Nanobody variants against an actinomycete RNA methyltransferase

The target is an RNA methyltransferase from Actinomycetes, possibly a single domain of it.

Target sequence: MAFDEELADRVRELIGPEPGLAEKRMFGGLAMLLNGNMAVGVRGQGGLLVRVDPDESDDLLVEPGADLMEMRGRRLRGWLTVAPSACRSDADLGRWVGRGWRTRGASPRSRRRGEPSHRAGSRS

The site spans strands and loops. One stretch, K24 to A31, includes the nonpolar M26 and F27. Another, M69 to L76, mixes methionines with charged residues such as R72. M38, Q45 and W79 also lie in the site.

Starting nanobody: EVQLVESGGGLVQPGRSLTLSCAASGFTIGAYGQGWYRQAPGKQRELVAAIESFLTYYADSVKGRFTISRDNAKNSIYLQMNSLRPEDTALYYCAALDLASWDDYWGQGTQVTVSS

Folding the sequences together gives this model.
């Protein structure tokens, strides 16, 4: 009961079913993982945790309700917290979820980029 | 390589106090949430208390009685349990969560038994 179940349901609808998708609950939060990599989390404190391209962090921080995740005095580039107020509209939520989901394919590590299962936005 | 080792459990009478400790090793870097879960026989494991940065969380059943704290120099967290009740009897697990990857880590558990 720690995270917003309605927000979680809205996020589930935006992501939809996909191979390699998993949900994980811990410490009052819920994470949506693709092939074991966290893309979007629903925080127990409210709002979202969103994985973004570290090089995009500064541009995204100007948006209302966005902030860098901070632990032990370290700001984590590429990890943004998004306030609940910035998730109220479907349009705002859709943009944040899409950024997190899109970023999972852009990692410079050994990620597989050849899986064209779905793109943010429309597939029609 | 991440290890969490709990200590401090035992048998105590109702109304008494215990302090649980959890020493962590093998963490290299990153943002971690840390906390305590408990599981009583026949029940599901439940979150008791957690600490992330300067924010803390407590289950309603323990609020005002339990206090979580962290000593960064010793890479340890603690659970001060006051005014213990029989319903606090459980196996208490130290847990950690890498807040970026969401990899979770668990200790072996330490038993707390509150009984007259």

Residues are numbered sequentially along each chain, with no antibody scheme. All structures and binding outcomes here are computed, and none is measured. Every change is made in the binder, and each variant is compared with the parent sequence, the best design up to that point.

Is A95F an upgrade over the parent sequence? Prediction: No, it is a large downgrade. In CDR3, A95 rests against target F27, and with phenylalanine there the binder has no reliable placement. The added ring probably crowds the space F27 needs. Alanine stays.

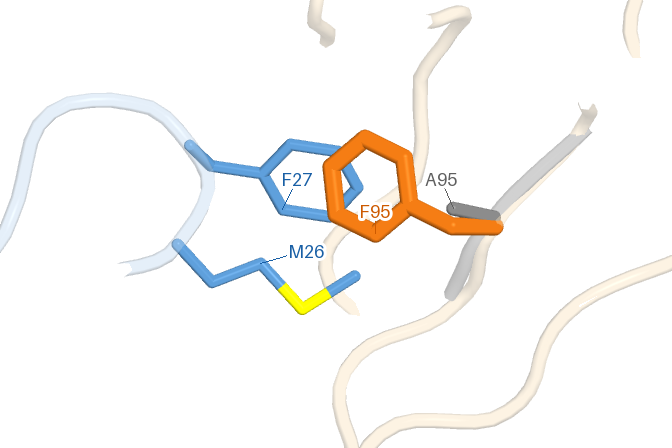
A95F beside target M26 and F27, with the old side chain gray, the new one orange and target residues blue. Only one of the repeated predictions is pictured each time, with dashes for its possible hydrogen bonds; a bond that most other predictions lack is treated as absent in the text.

Does D103N strengthen binding? Prediction: No, binding stays about the same. Aspartate and asparagine at this CDR3 position both only graze target K24, which suggests the charge matters little. Binder W102 gains contact with target L33, while some packing against target M26 and W79 is lost. The change is not kept.

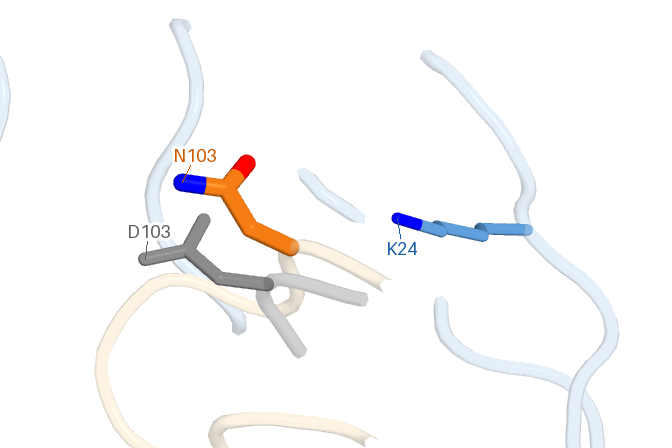
D103N beside target K24.

Are Y32N, E52R and A95V together harmful or helpful to the complex? Prediction: Very harmful. In the parent sequence, Y32 in CDR1 brushes target M71, E52 in CDR2 hydrogen bonds to target Q45, and A95 meets target F27. The variant has no dependable pose. Removing a ring, reversing a charge or crowding F27 could each be responsible, and all are discarded.

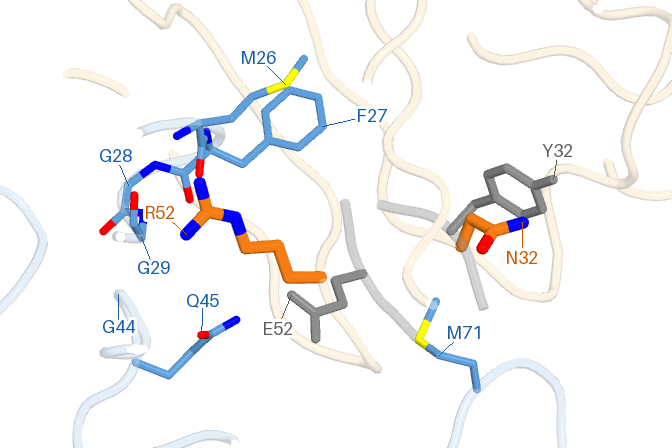
E52R and Y32N with target M26 to G29, G44, Q45 and M71.

Is L99G an upgrade for binding? Prediction: No, it is a steep downgrade. L99 in CDR3 lies against target M69 and M71, a good match of nonpolar side chains. Glycine has no side chain to offer them and loosens the loop, which may be why no convincing complex emerges. Leucine stays.

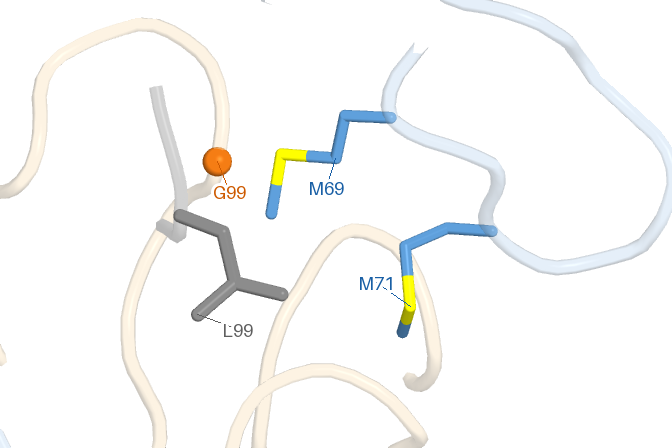
L99G beside target M69 and M71.

Does L97F strengthen binding? Prediction: No, binding gets much weaker. L97 in CDR3 nestles against target M26 and F27, whereas the variant cannot be placed with confidence. Phenylalanine is also hydrophobic, so its size or rigid shape is the likelier problem. The parent sequence stands.

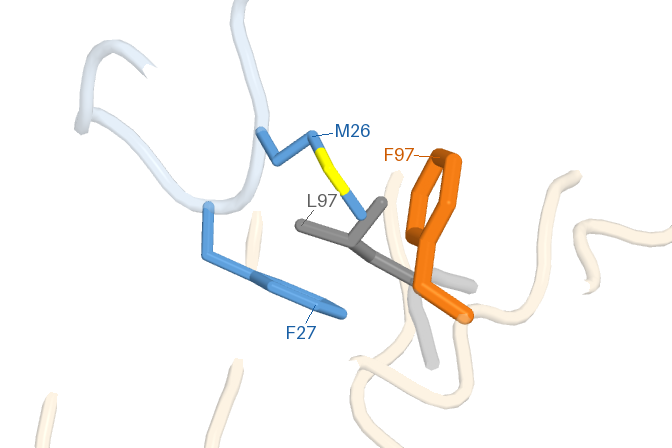
L97F beside target M26 and F27.

Is the combination of A96K, A100F and D103I harmful or helpful? Prediction: Very harmful. Of these CDR3 residues, A100 sits against target W79, while A96 skims target M26 and F27, and D103 skims target K24. No trustworthy pose remains. A charge near the nonpolar patch or extra bulk beside W79 might be to blame, but the effects cannot be separated. None is kept.

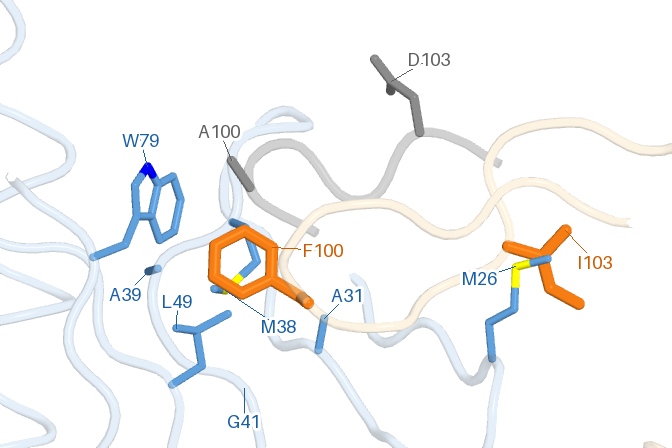
A100F and D103I with target residues including M26, M38, L49 and W79.

Are Q34M, L97A and S101I together an upgrade? Prediction: No, they are a large downgrade. Q34 in CDR1 has only glancing contact with target F27 and R72, as does S101 in CDR3 with target L33 and G36. Trimming L97 away from target M26 and F27 is therefore a plausible cause, though the variant's placement is too uncertain to check this. The set is dropped.

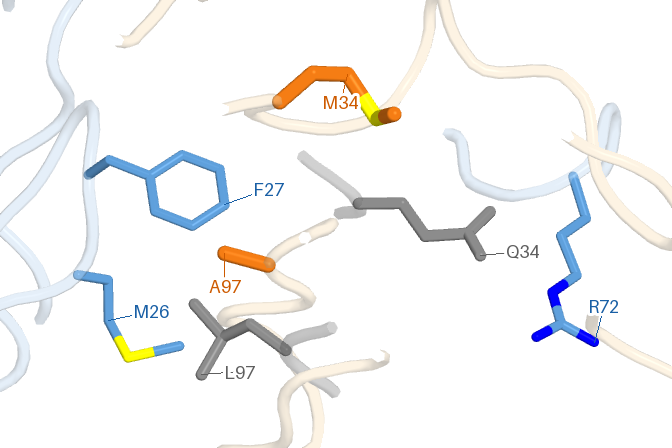
L97A and Q34M with target M26, F27 and R72.

Does W102S strengthen binding? Prediction: No, it weakens binding greatly. W102 in CDR3 spreads across target K24, M26, G29, L30, A31 and M38, and makes a backbone hydrogen bond to K24. Serine presumably cannot cover this broad, mostly nonpolar surface, and the variant finds no reliable pose. Tryptophan stays.

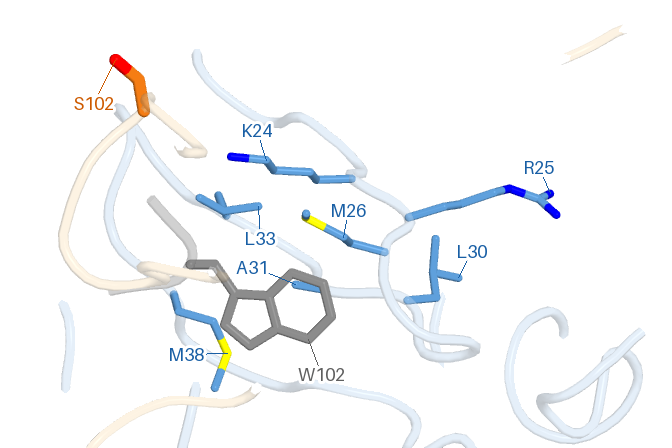
W102S with target K24 to M26, L30, A31, L33 and M38.

Is L97Q harmful or helpful to the complex? Prediction: Very harmful. Leucine's contact with target M26 and F27 gives way to a complex with no well-defined arrangement. Glutamine reaches farther and ends in a polar amide, a combination that may fit this spot poorly. The parent sequence is unchanged.

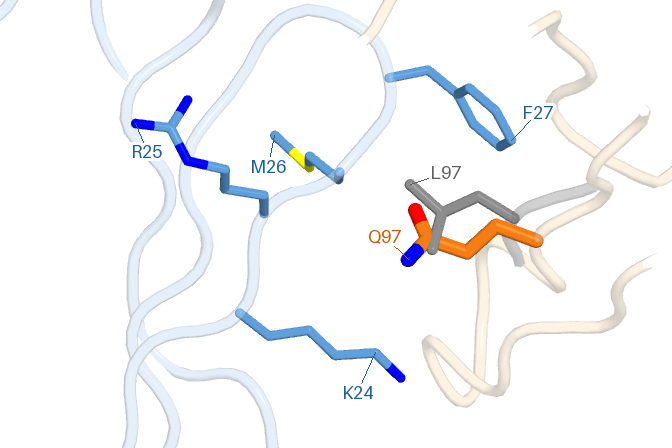
L97Q beside target K24 to F27.

Are G30D, L97N and S101T together an upgrade? Prediction: Yes, a large upgrade. G30 in CDR1 has no consistent partner, but D30 forms a salt bridge with target R74 and a backbone hydrogen bond to target R72, placing an acid against a basic loop. N97 preserves leucine's contact with target M26 and F27. It is close to leucine in size and branching, so shape may matter more here than hydrophobicity. T101 trades serine's faint contacts for a backbone hydrogen bond to target K24.

Elsewhere, binder L99 reaches target W79, and the backbones of binder A100 and target M38 form a hydrogen bond. Binder A31 leaves target M71, and target K24 loses its hydrogen bond with W102 and its packing with D104. No single change can take the credit, and all three enter the new parent sequence.

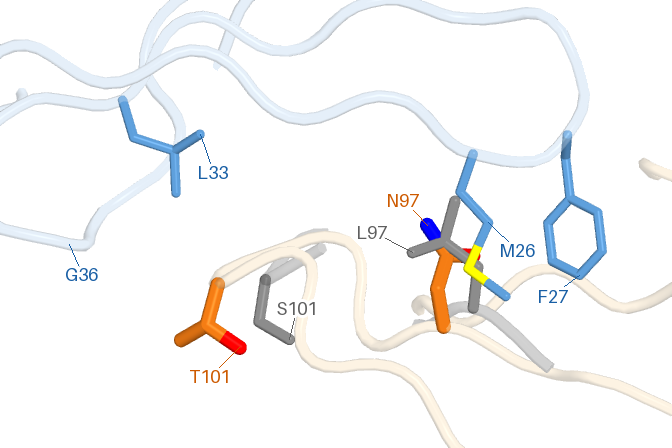
L97N and S101T with target M26, F27, L33 and G36.

Does W102M strengthen binding? Prediction: No, binding gets much weaker. The tryptophan now covers target K24, R25, M26, G29, A31 and M38, and its replacement leaves no credible pose. Methionine is nonpolar but narrow and flexible, suggesting that this surface needs a broad ring. W102 is retained.

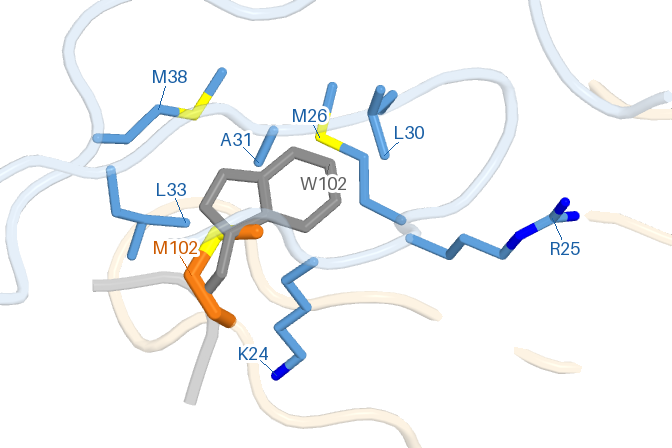
W102M with target K24 to M26, L30, A31, L33 and M38.

Is S53G harmful or helpful? Prediction: Very harmful. S53 in CDR2 hydrogen bonds to the backbone of target E70. Glycine removes the hydroxyl and adds flexibility, and either could explain why the binder is no longer reliably positioned. Serine stays.

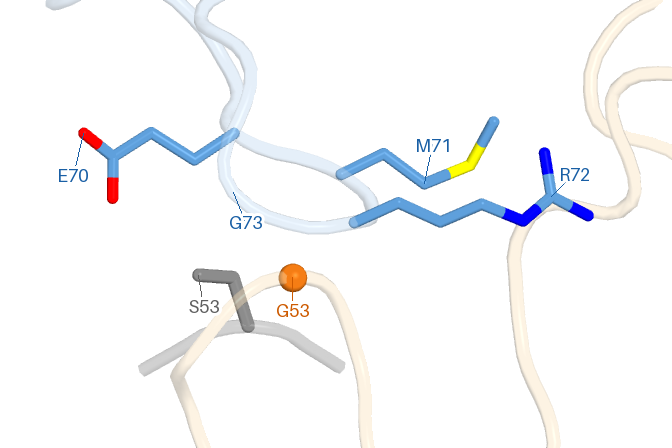
S53G beside target E70 to G73.

Is T56S an upgrade over the parent sequence? Prediction: Yes, it is an upgrade. T56 in CDR2 only brushes target Q45, and serine, smaller by a methyl group, has no lasting contact with the target. The contacts do not explain the gain. T56S is carried forward.

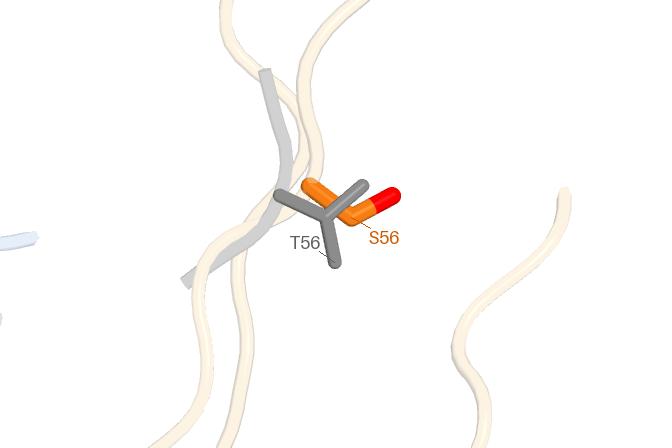
T56S, with no target residue close enough to be drawn.

Does T101M strengthen binding? Prediction: No, binding weakens sharply. The backbone hydrogen bond to target K24 disappears, and methionine merely grazes target K24, L33, G36 and N37. Binder A31, Y37 and W102 also lose contact with target W79, M26 and R25, respectively. The short, branched threonine may help set the shape of CDR3, and it stays.

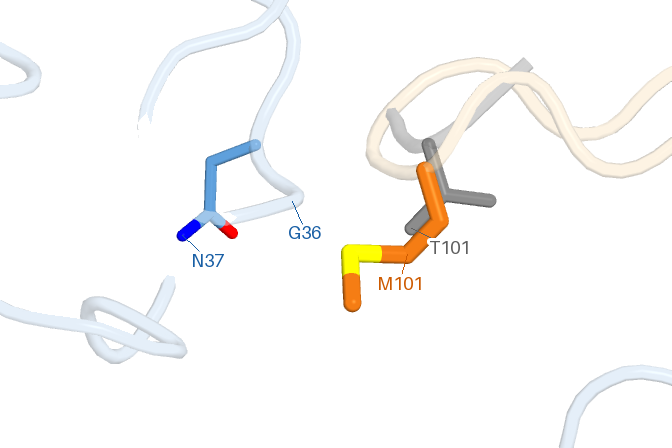
T101M beside target G36 and N37.

Are D30L, Y32S and A100N together harmful or helpful? Prediction: Harmful. Leucine at binder position 30 meets target M71 but gives up aspartate's links to target R72, R74 and L76. Y32 leans on target R72, whereas S32 only skims target M69 and M71. N100 keeps alanine's contacts with target M38 and W79 and adds hydrogen bonds to target N37 and R104. The CDR1 losses may outweigh those additions, though no change is isolated. None is kept.

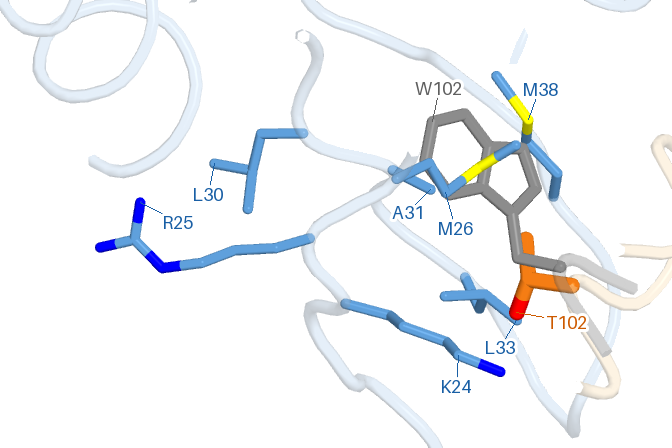
W102T with target K24 to M26, L30, A31, L33 and M38.

The remaining comparison at this stage uses the same parent sequence.

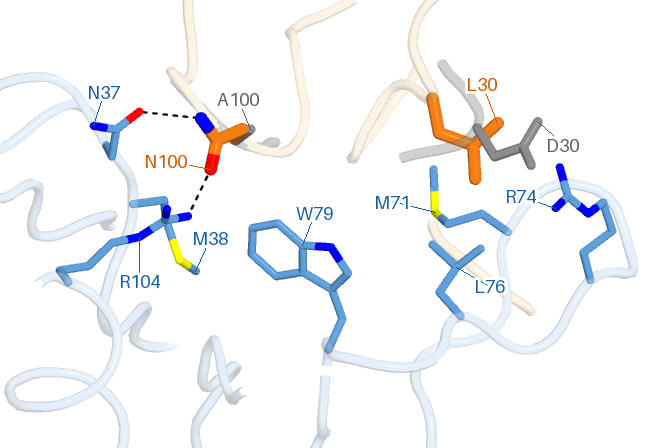
A100N and D30L with target N37, M38, M71, R74, L76, W79 and R104.

Is W102T an upgrade? Prediction: No, it is a large downgrade. Tryptophan's wide contact around target M26 and M38 gives way to an uncertain pose. Like serine and methionine, threonine probably covers too little surface. Tryptophan stays.

Do D30E, Y32D and Q34L together strengthen binding? Prediction: No, binding gets much weaker. Binder E30 keeps the negative charge and contact with target L76, yet loses the salt bridge to target R74 and the backbone hydrogen bond to target R72. D32 gives up tyrosine's packing on R72 and hardly reaches target M71, while position 34 grazes target F27 either way. Charge alone seems insufficient, although the blame cannot be divided. The set is discarded.

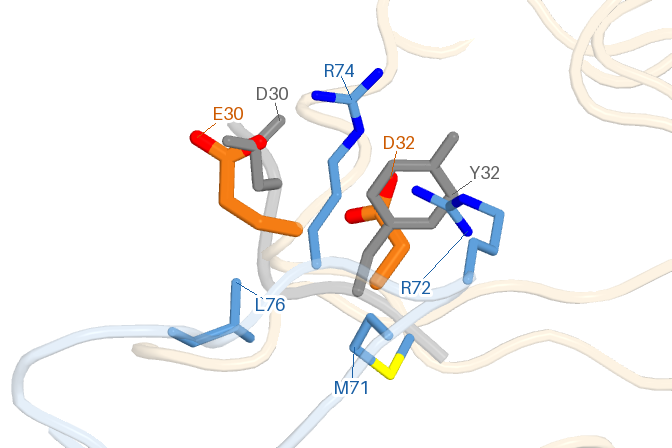
D30E and Y32D with target M71, R72, R74 and L76.

Is Q34M alone harmful or helpful? Prediction: Harmful. Both side chains make only slight contact with target F27, but the binder's framework Y37 loses its packing against target M26. The cost may therefore be indirect. Glutamine stays.

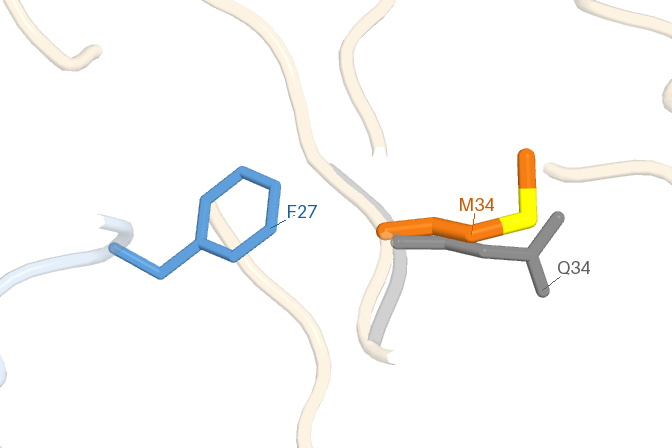
Q34M beside target F27.

Is F54G an upgrade over the parent sequence? Prediction: Yes, it is an upgrade. This CDR2 position scarcely meets target E70 before or after, and the differences appear in CDR1. Binder Y32 moves from target R72 to target F27 and G29, I29 replaces D30 in the backbone hydrogen bond to R72, and binder A31 leaves target W79. Removing a little-used ring may let the loops settle differently. F54G is kept.

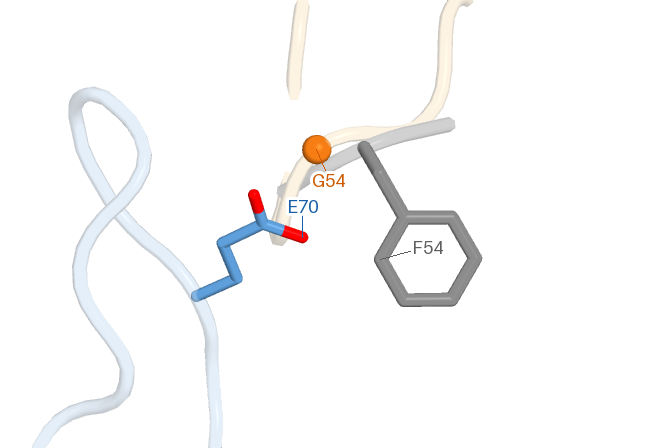
F54G beside target E70.

The best design overall carries G30D, F54G, T56S, L97N and S101T. It is predicted to bind far better than the start, with a confidently modelled interface.

Final sequence: EVQLVESGGGLVQPGRSLTLSCAASGFTIDAYGQGWYRQAPGKQRELVAAIESGLSYYADSVKGRFTISRDNAKNSIYLQMNSLRPEDTALYYCAANDLATWDDYWGQGTQVTVSS

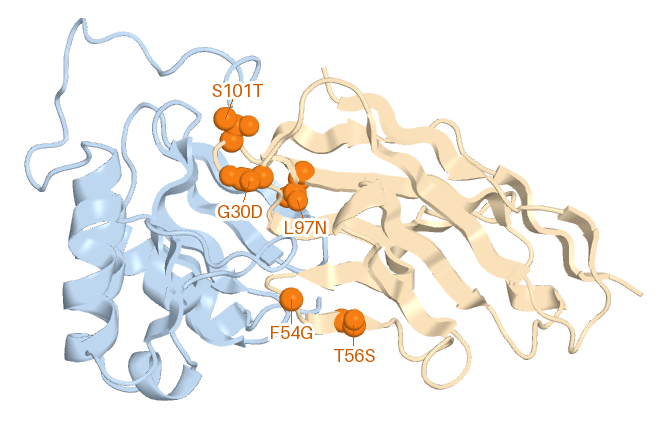
The final complex, with the target pale blue, the binder pale orange and side chains that differ from the start as orange spheres.

The predictions favor a binder that fits closely around target M26 and F27, using framework Y37, L47 and W106 together with Y32, A50, a small residue at 95 and a roughly leucine-sized one at 97. They favor tryptophan at 102 for the surface around target M26 and M38, and leucine at 99 against target M69 and W79. Around this core, they favor serine at 53 for the backbone of target E70, threonine at 101 near target K24, aspartate at 30 facing the target's arginine-bearing loop, and glutamate at 52 near target R43 and Q45, although both acids are varied only alongside other changes. Smaller residues are preferred at binder positions 54 and 56. The predictions argue against phenylalanine at 95 or 97, glutamine at 97, glycine at 53 or 99, methionine at 34 or 101, and giving up the ring at 102.